# Tuning a nanobody against a Streptomyces AMP-binding protein

The surface this nanobody covered was a short strand, the helices beside it and a few surrounding loops, where greasy side chains lay among charged ones. It belonged to an AMP-binding protein from Streptomyces sp. JV184, of which the sequence here may be a single domain. Every structure and outcome below was computed, and none was tested at the bench.

Target: MSWTYGELNARANRLARELVRRGVGPESLVGLALPRSAELVVGMLGILKSGAGYLPIDPRYPSKRLDFVLSEARPQWLLTDAATADVLPKGEIP

Starting nanobody: QVQLQESGGGLVQPGGSLRLSCAASGTSYIFVYLGWYRQAPGKERELVASIDVFDPPDYAESVEGRFTISRDNVKNTLYLQMNSLKPEDTAMYYCRDRYATSWGQGTQVTVSS

Backbone model:
């Protein structure tokens, strides 16, 4: 099943509203750690629609690279699922 | 690391109400696929309600109209408001991301006259 642009847009708008309710705005940075999927696309669009920058967190990268990125960027929020979160470096995620 | 803690269960009479809470301790995480599940004695766990961050809430038919799932975005907490409770709602209730590999301790809800 594929999603129309309208369906993607509606879901991205909903996510953007959730992020804004959490205080996300133009000076915010939101991490995005989801599998490559339709949800990853919606996540990226929703973060951008909220006015924030997104920080891609690919769990397939070496842990040392992920540690460095997270410790330097310190995103306000990390949008993720539990399976992906379990494989991320533990010491660098609030 | 990030742990979801259920609370708010208890003993209540039929027709009563309870509000369950699910707190993500210490958290900058926004879990996309949160939901409430329950397990009655002798039964398999079942999804009760889900609230993905990009879709409207979805409910099991048996609880639709009586239960409301919501997120408190300020506290990063998930709630399940349970109204018009019935004995059939007696179960251990769990909150969990759809893709988690483990279950928390849960919170017991007992509906009896």
């Amino acid at each position: 099943m594929s999603w129309t642009y309208g369906e993607l847009n509606a879901r991205a708008n909903r996510l953007a509203r959730e992020l804004v309710r959490r205080g996300v705005g133009p000076e915010s940075l939101v991490g995005l750690a989801l599998p490559r999927s339709a949800e990853l696309v919606v996540g990226m669009l929703g973060i951008l629609k909220s006015g924030a920058g997104y920080l891609p967190i690919d769990p397939r990268y070496p842990s040392k690279r992920l540690d460095f990125v997270l410790s330097e960027a310190r995103p306000q929020w990390l949008l993720t699922d539990a399976a992906t979160a379990d494989v991320l470096p533990k010491g660098e995620i609030p | 690391q990030v742990q979801l803690q259920e609370s708010g269960g208890g003993l209540v009479q039929p027709g009563g109400s309870l509000r369950l809470s699910c707190a993500a301790s210490g958290t900058s995480y926004i879990f996309v696929y949160l939901g409430w599940y329950r397990q009655a004695p002798g039964k398999e766990r079942e999804l009760v309600a889900s609230i993905d961050v990009f879709d409207p809430p979805d409910y099991a038919e048996s609880v639709e109209g009586r239960f409301t799932i919501s997120r408190d975005n300020v506290k990063n907490t998930l709630y399940l408001q349970m109204n018009s409770l019935k004995p059939e709602d007696t179960a251990m209730y769990y909150c969990r991301d759809r893709y988690a590999t483990s279950w928390g301790q849960g919170t017991q809800v007992t509906v009896s006259s």

Residues are numbered sequentially along each chain, without an antibody numbering scheme. At the start, the binder's CDR1 loop ran along the target's strand, Leu78 to Thr80, pairing backbone to backbone. CDR2 rested against the helix bearing target Arg11, Arg14 and Leu15, while CDR3 reached target Asp81 and Ala82. Each mutant changed the binder and was compared with the running best, initially this starting design.

## 1. S28V and I30Y

I'd call S28V with I30Y a heavy loser for predicted binding. Both sites lay in CDR1, where Ser28 had leaned on target Trp77 and Ile30 had nestled among target Arg22, Trp77 and Leu79. The mutant could not be placed reliably on the target. Tyrosine may have been too bulky, but the valine could also have been responsible.

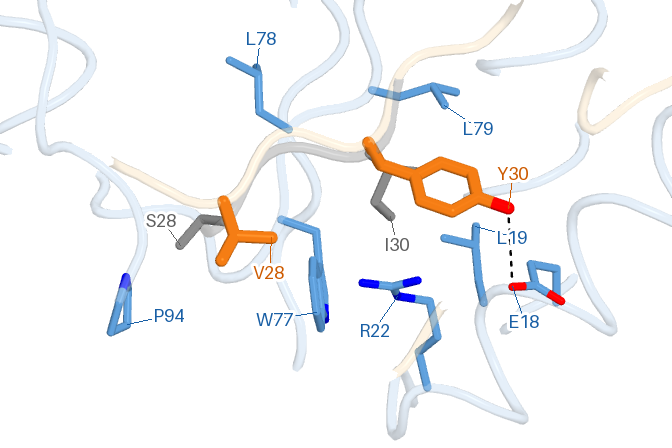
I30Y and S28V near target Arg22, Trp77 and Leu79, with old side chains gray, new ones orange and target residues blue. Each close-up shows one of several predicted models, with close polar atoms joined by dashes; the description keeps to bonds found in a majority of the models.

## 2. Y29I and I30Q

Predicted affinity after Y29I and I30Q stood far below that of the running best. The binder's Tyr29 had covered target Leu78, Thr80, Ala85 and Ile93, and the mutant had no dependable binding position. Removing that broad ring and putting a polar amide in place of Ile30 could each have undermined CDR1's hydrophobic grip.

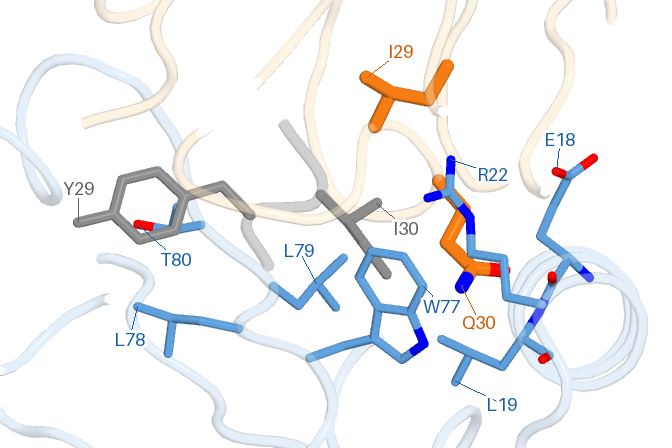
I30Q and Y29I, laid onto the earlier design's pose, near target Arg22, Trp77, Leu78 and Thr80.

## 3. F54N

F54N in CDR2 gave what was likely a much poorer binder than the running best. Phe54 had pressed against target Arg11, Glu39 and Val42, and with asparagine the predicted pose became uncertain. A small amide presumably could not replace a ring that covered both valine and the carbon stems of charged residues.

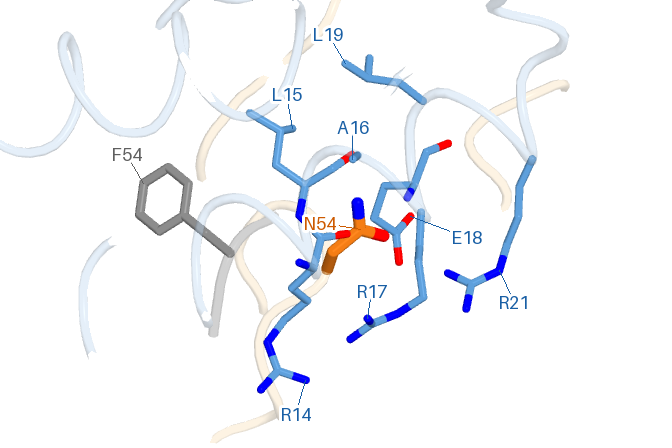
F54N, laid onto the earlier design's pose, near target Arg14, Leu15 and Glu18.

## 4. V53I and A100S

The V53I and A100S mutant's modelled binding badly underperformed the running best. In CDR2, Val53 had touched target Leu15, and isoleucine reached Glu18 as well. In CDR3, Ala100 had grazed target Ala82, whereas serine made no lasting contact. Crowding near the helix was one possible cause, though these modest differences did not clearly explain so large a drop.

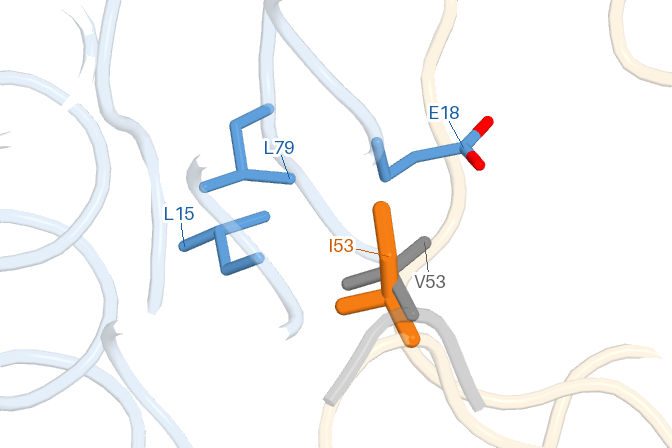
V53I beside target Leu15, Glu18 and Leu79.

## 5. I30V

Relative to the running best, I30V greatly weakened the predicted association. Valine is just one carbon shorter than isoleucine, yet no trustworthy pose remained. The hollow formed by target Arg22, Trp77 and Leu79 seemed to need a close fit, perhaps because filling it steadied the backbone pairing with target Leu78 and Thr80.

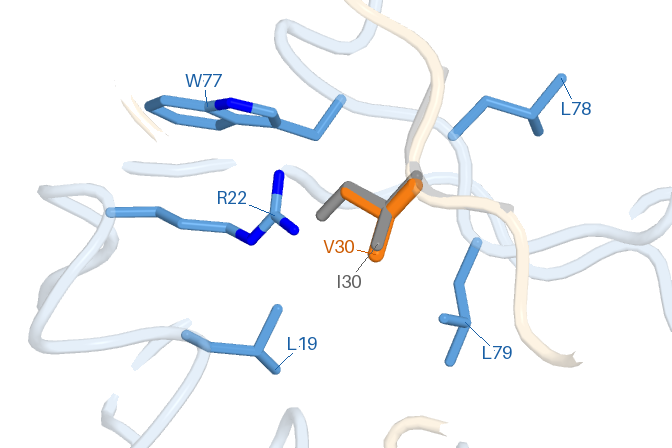
I30V among target Leu19, Arg22, Trp77 and Leu79.

## 6. S28N and Y99S

I'd call S28N with Y99S a winner for predicted binding. Asn28 kept serine's contacts, touched target Ile93 and added hydrogen bonds to the backbone of target Pro75 and Gln76. In CDR3, Ser99 stayed against target Asp81, as tyrosine had, and also bonded to the backbone of Ala82 and Ala83.

Both small polar side chains suited exposed backbone, so either could have helped, even as binder Asn73 lost its hydrogen bond to target Glu18. This became the running best.

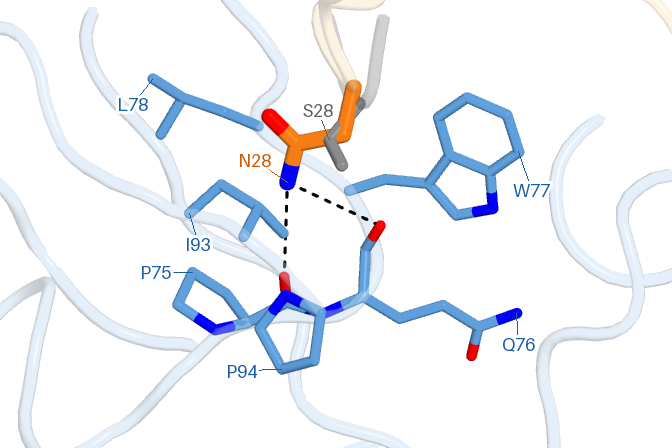
S28N beside target Pro75, Gln76, Trp77 and Ile93.

## 7. D55E and A100V

Computed affinity after D55E and A100V stood above that of the running best. In CDR2, Glu55 preserved aspartate's salt bridge with target Arg11, and its backbone bonded to target Arg14. Val100 settled against target Ala82 and Ala83, where alanine had hardly reached, and the binder's framework Val2 picked up target Ala85 and Asp86. The longer acid and the fuller hydrophobic contact were both plausible contributors, and both changes were carried forward.

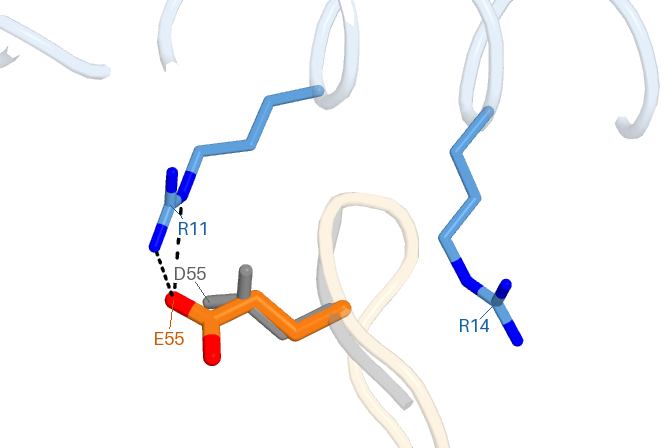
D55E beside target Arg11 and Arg14.

## 8. D97L

D97L in CDR3 gave what was likely a poorer binder than the running best. Asp97 had touched target Asp81 and Ala82 and hydrogen-bonded to the latter's backbone. Leucine kept only the touch on Ala82, while binder Val2 and Ser99 also lost contacts. The aspartate's bond, which leucine's side chain cannot make, probably held this edge in place.

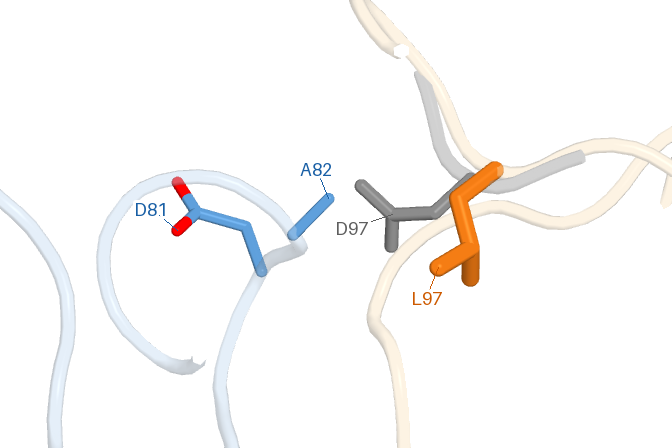
D97L beside target Asp81 and Ala82.

## 9. I30T and S99R

The I30T and S99R mutant's predicted binding fell far short of the running best, and its pose could not be pinned down. Threonine is shorter and more polar than Ile30, a poor match for target Trp77 and Leu79. That fitted the valine result, although replacing the small, hydrogen-bonding Ser99 with arginine may have hurt too.

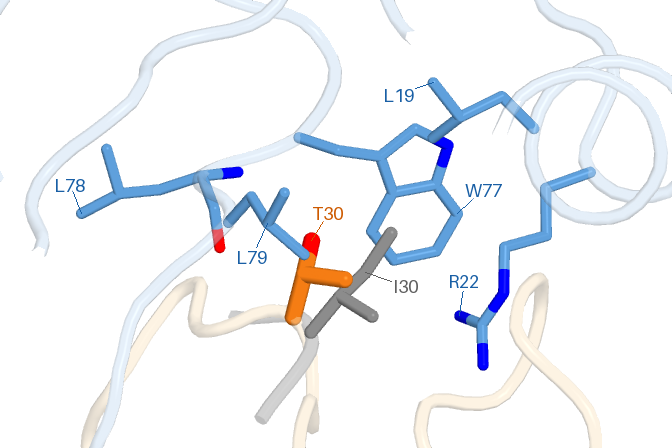
I30T, laid onto the earlier design's pose, near target Arg22, Trp77 and Leu79.

## 10. D52S

Relative to the running best, D52S strengthened the predicted association. Asp52 in CDR2 had sat close to target Glu39, negative beside negative. Serine made no steady contact of its own, but binder Tyr33 now lay against Glu39 and hydrogen-bonded to it. Relief of repulsion was the likely benefit, outweighing a lost contact between binder Phe54 and target Gly43. This became the running best.

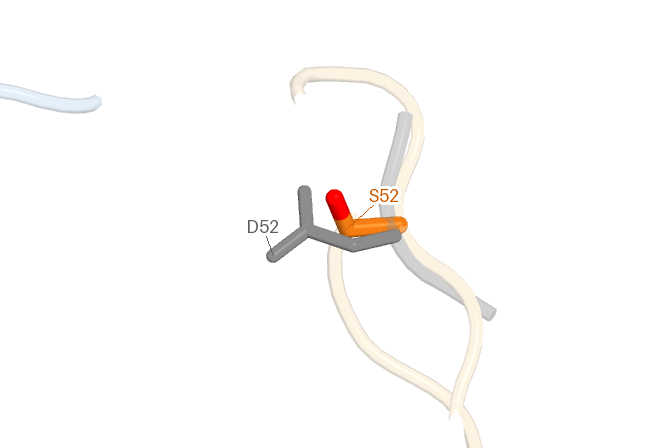
D52S, with no target residue close enough to be drawn.

## 11. P56A

I'd call P56A neutral for predicted binding. Pro56 in CDR2 had rested on target Arg14, which alanine only brushed. That contact apparently contributed little, and the running best kept its proline.

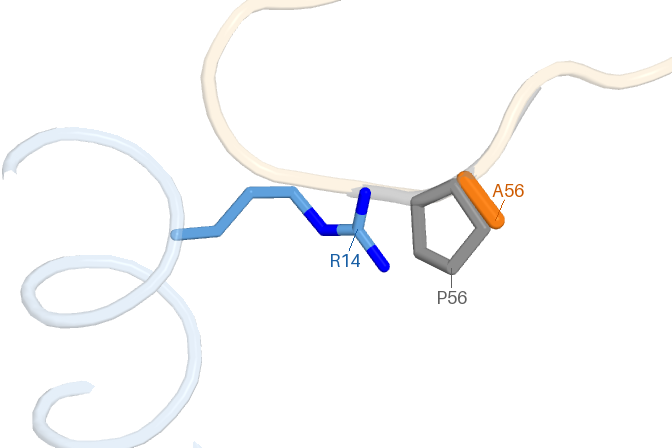
P56A beside target Arg14.

## 12. Y29R and D97L

Modelled affinity after Y29R and D97L stood far below that of the running best. Arg29 still touched target Leu78 and bonded to the backbone of Pro94, but abandoned Thr80, Ala85 and Ile93. Leu97 again lacked the bond to target Ala82. D97L alone had cost less on an earlier design, suggesting that a flexible, charged side chain was also a poor substitute for Tyr29's ring.

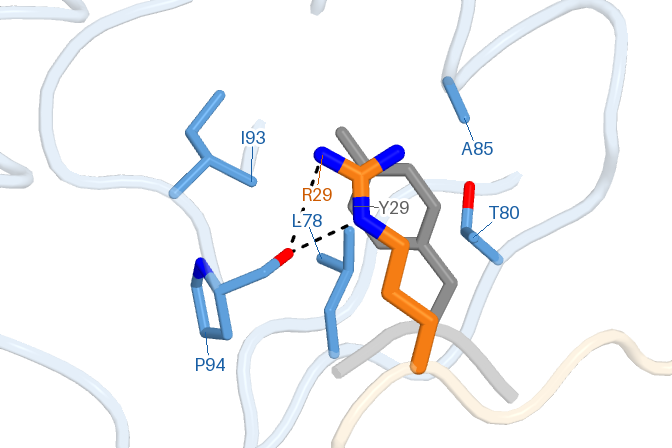
Y29R near target Leu78, Thr80, Ala85, Ile93 and Pro94.

## 13. E55Q and R98Y

E55Q with R98Y gave what was likely a poorer binder than the running best. Gln55 stayed against target Arg11 and made a backbone hydrogen bond to Arg14, but could not form a salt bridge. In CDR3, Arg98 had paired with target Glu39, whereas tyrosine merely skimmed target Asp81. Losing either charge pair could have explained the decline.

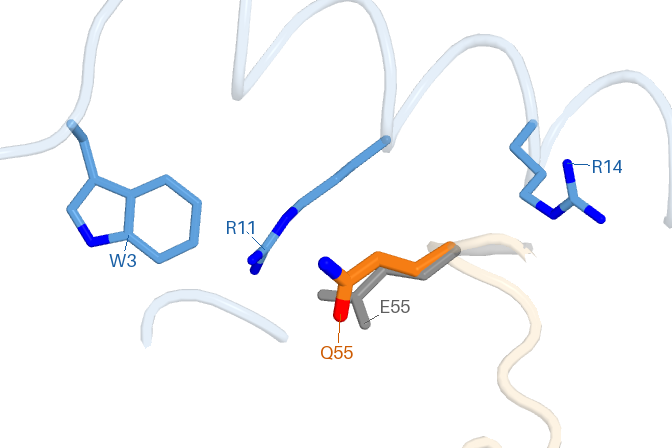
E55Q near target Trp3, Arg11 and Arg14.

## 14. N28T

The N28T mutant's computed binding underperformed the running best. Threonine retained the contact with target Trp77 and the backbone pairing with Leu78, but lost the hydrogen bonds to target Pro75 and Gln76. Like the original serine, it was probably too short to reach them. This single change supported a role for Asn28 in the earlier gain.

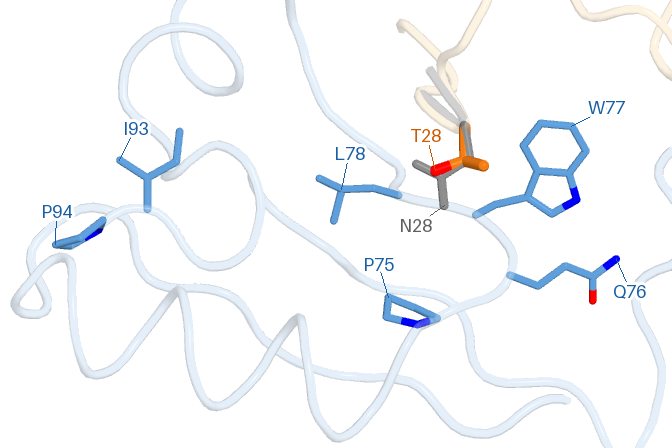
N28T beside target Pro75, Gln76, Trp77 and Leu78.

## 15. Y33R and S99L

Relative to the running best, Y33R with S99L weakened the predicted association. At the end of CDR1, Arg33 replaced tyrosine's hydrogen bond to target Glu39 with salt bridges to Glu39 and Asp81, but binder Arg98 lost its own bridge to Glu39. Leu99 gave up serine's bonds to target Ala82 and Ala83, and neighboring CDR3 contacts slipped. The arginines may have competed for one acid, or the leucine may have unseated the loop.

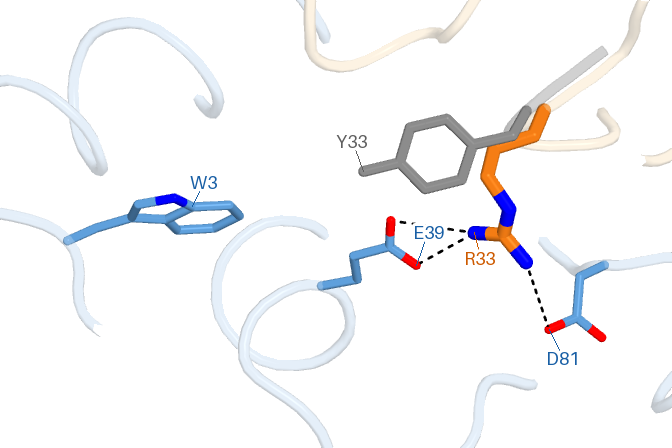
Y33R near target Trp3, Glu39 and Asp81.

## 16. V53F

I'd call V53F a heavy loser for predicted binding. Phenylalanine touched target Leu15 and Glu18, but valine's backbone hydrogen bond with Leu15 disappeared, as did binder Phe54's contact with that residue. As with the earlier isoleucine, reaching Glu18 accompanied a large drop, suggesting that extra bulk here pushed CDR2 out of position.

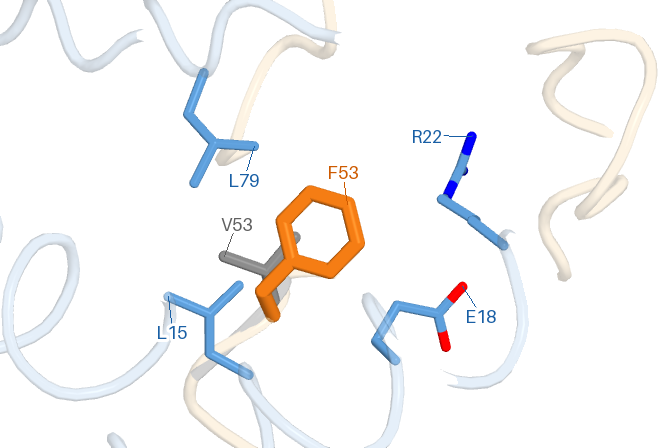
V53F near target Leu15, Glu18, Arg22 and Leu79.

## What this target wanted from a binder

The best design overall was mutant 10, carrying S28N, D52S, D55E, Y99S and A100V. Its interface was modelled with confidence, and its predicted binding was far better than the starting design's.

Final nanobody: QVQLQESGGGLVQPGGSLRLSCAASGTNYIFVYLGWYRQAPGKERELVASISVFEPPDYAESVEGRFTISRDNVKNTLYLQMNSLKPEDTAMYYCRDRSVTSWGQGTQVTVSS

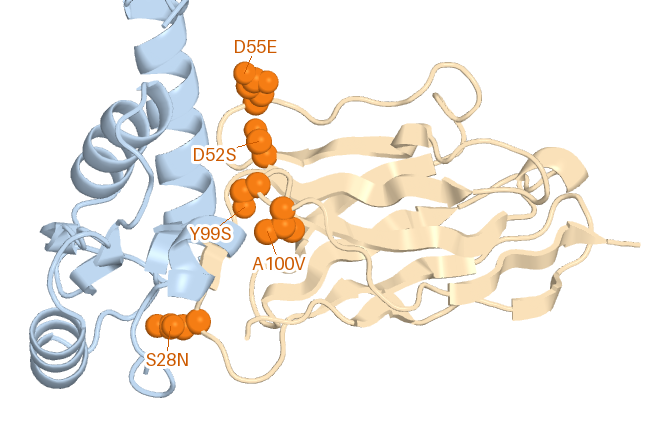
The whole final complex, with the target pale blue, the binder pale orange and side chains that differ from the start as orange spheres.

The predictions favored a CDR1 paired with the target's strand, with Ile30 filling the hollow beside target Trp77 and Leu79. A broad ring at binder position 29 seemed to suit the neighboring hydrophobic patch, and asparagine at 28 reached the backbone of the adjacent target loop.

In CDR2, they favored a compact valine at 53, a large hydrophobic ring at 54 and a neutral serine at 52, while 56 tolerated alanine. In CDR3, Asp97 supplied a hydrogen bond to the backbone of target Ala82. Ser99 and Val100 suited the same area, and binder Glu55 and Arg98 complemented target Arg11 and Glu39, though none of those four was tested alone.

The predictions argued against trimming binder Ile30 or Phe54, enlarging Val53, placing an acid near target Glu39, or trading away side chains that hydrogen-bonded to the target's backbone.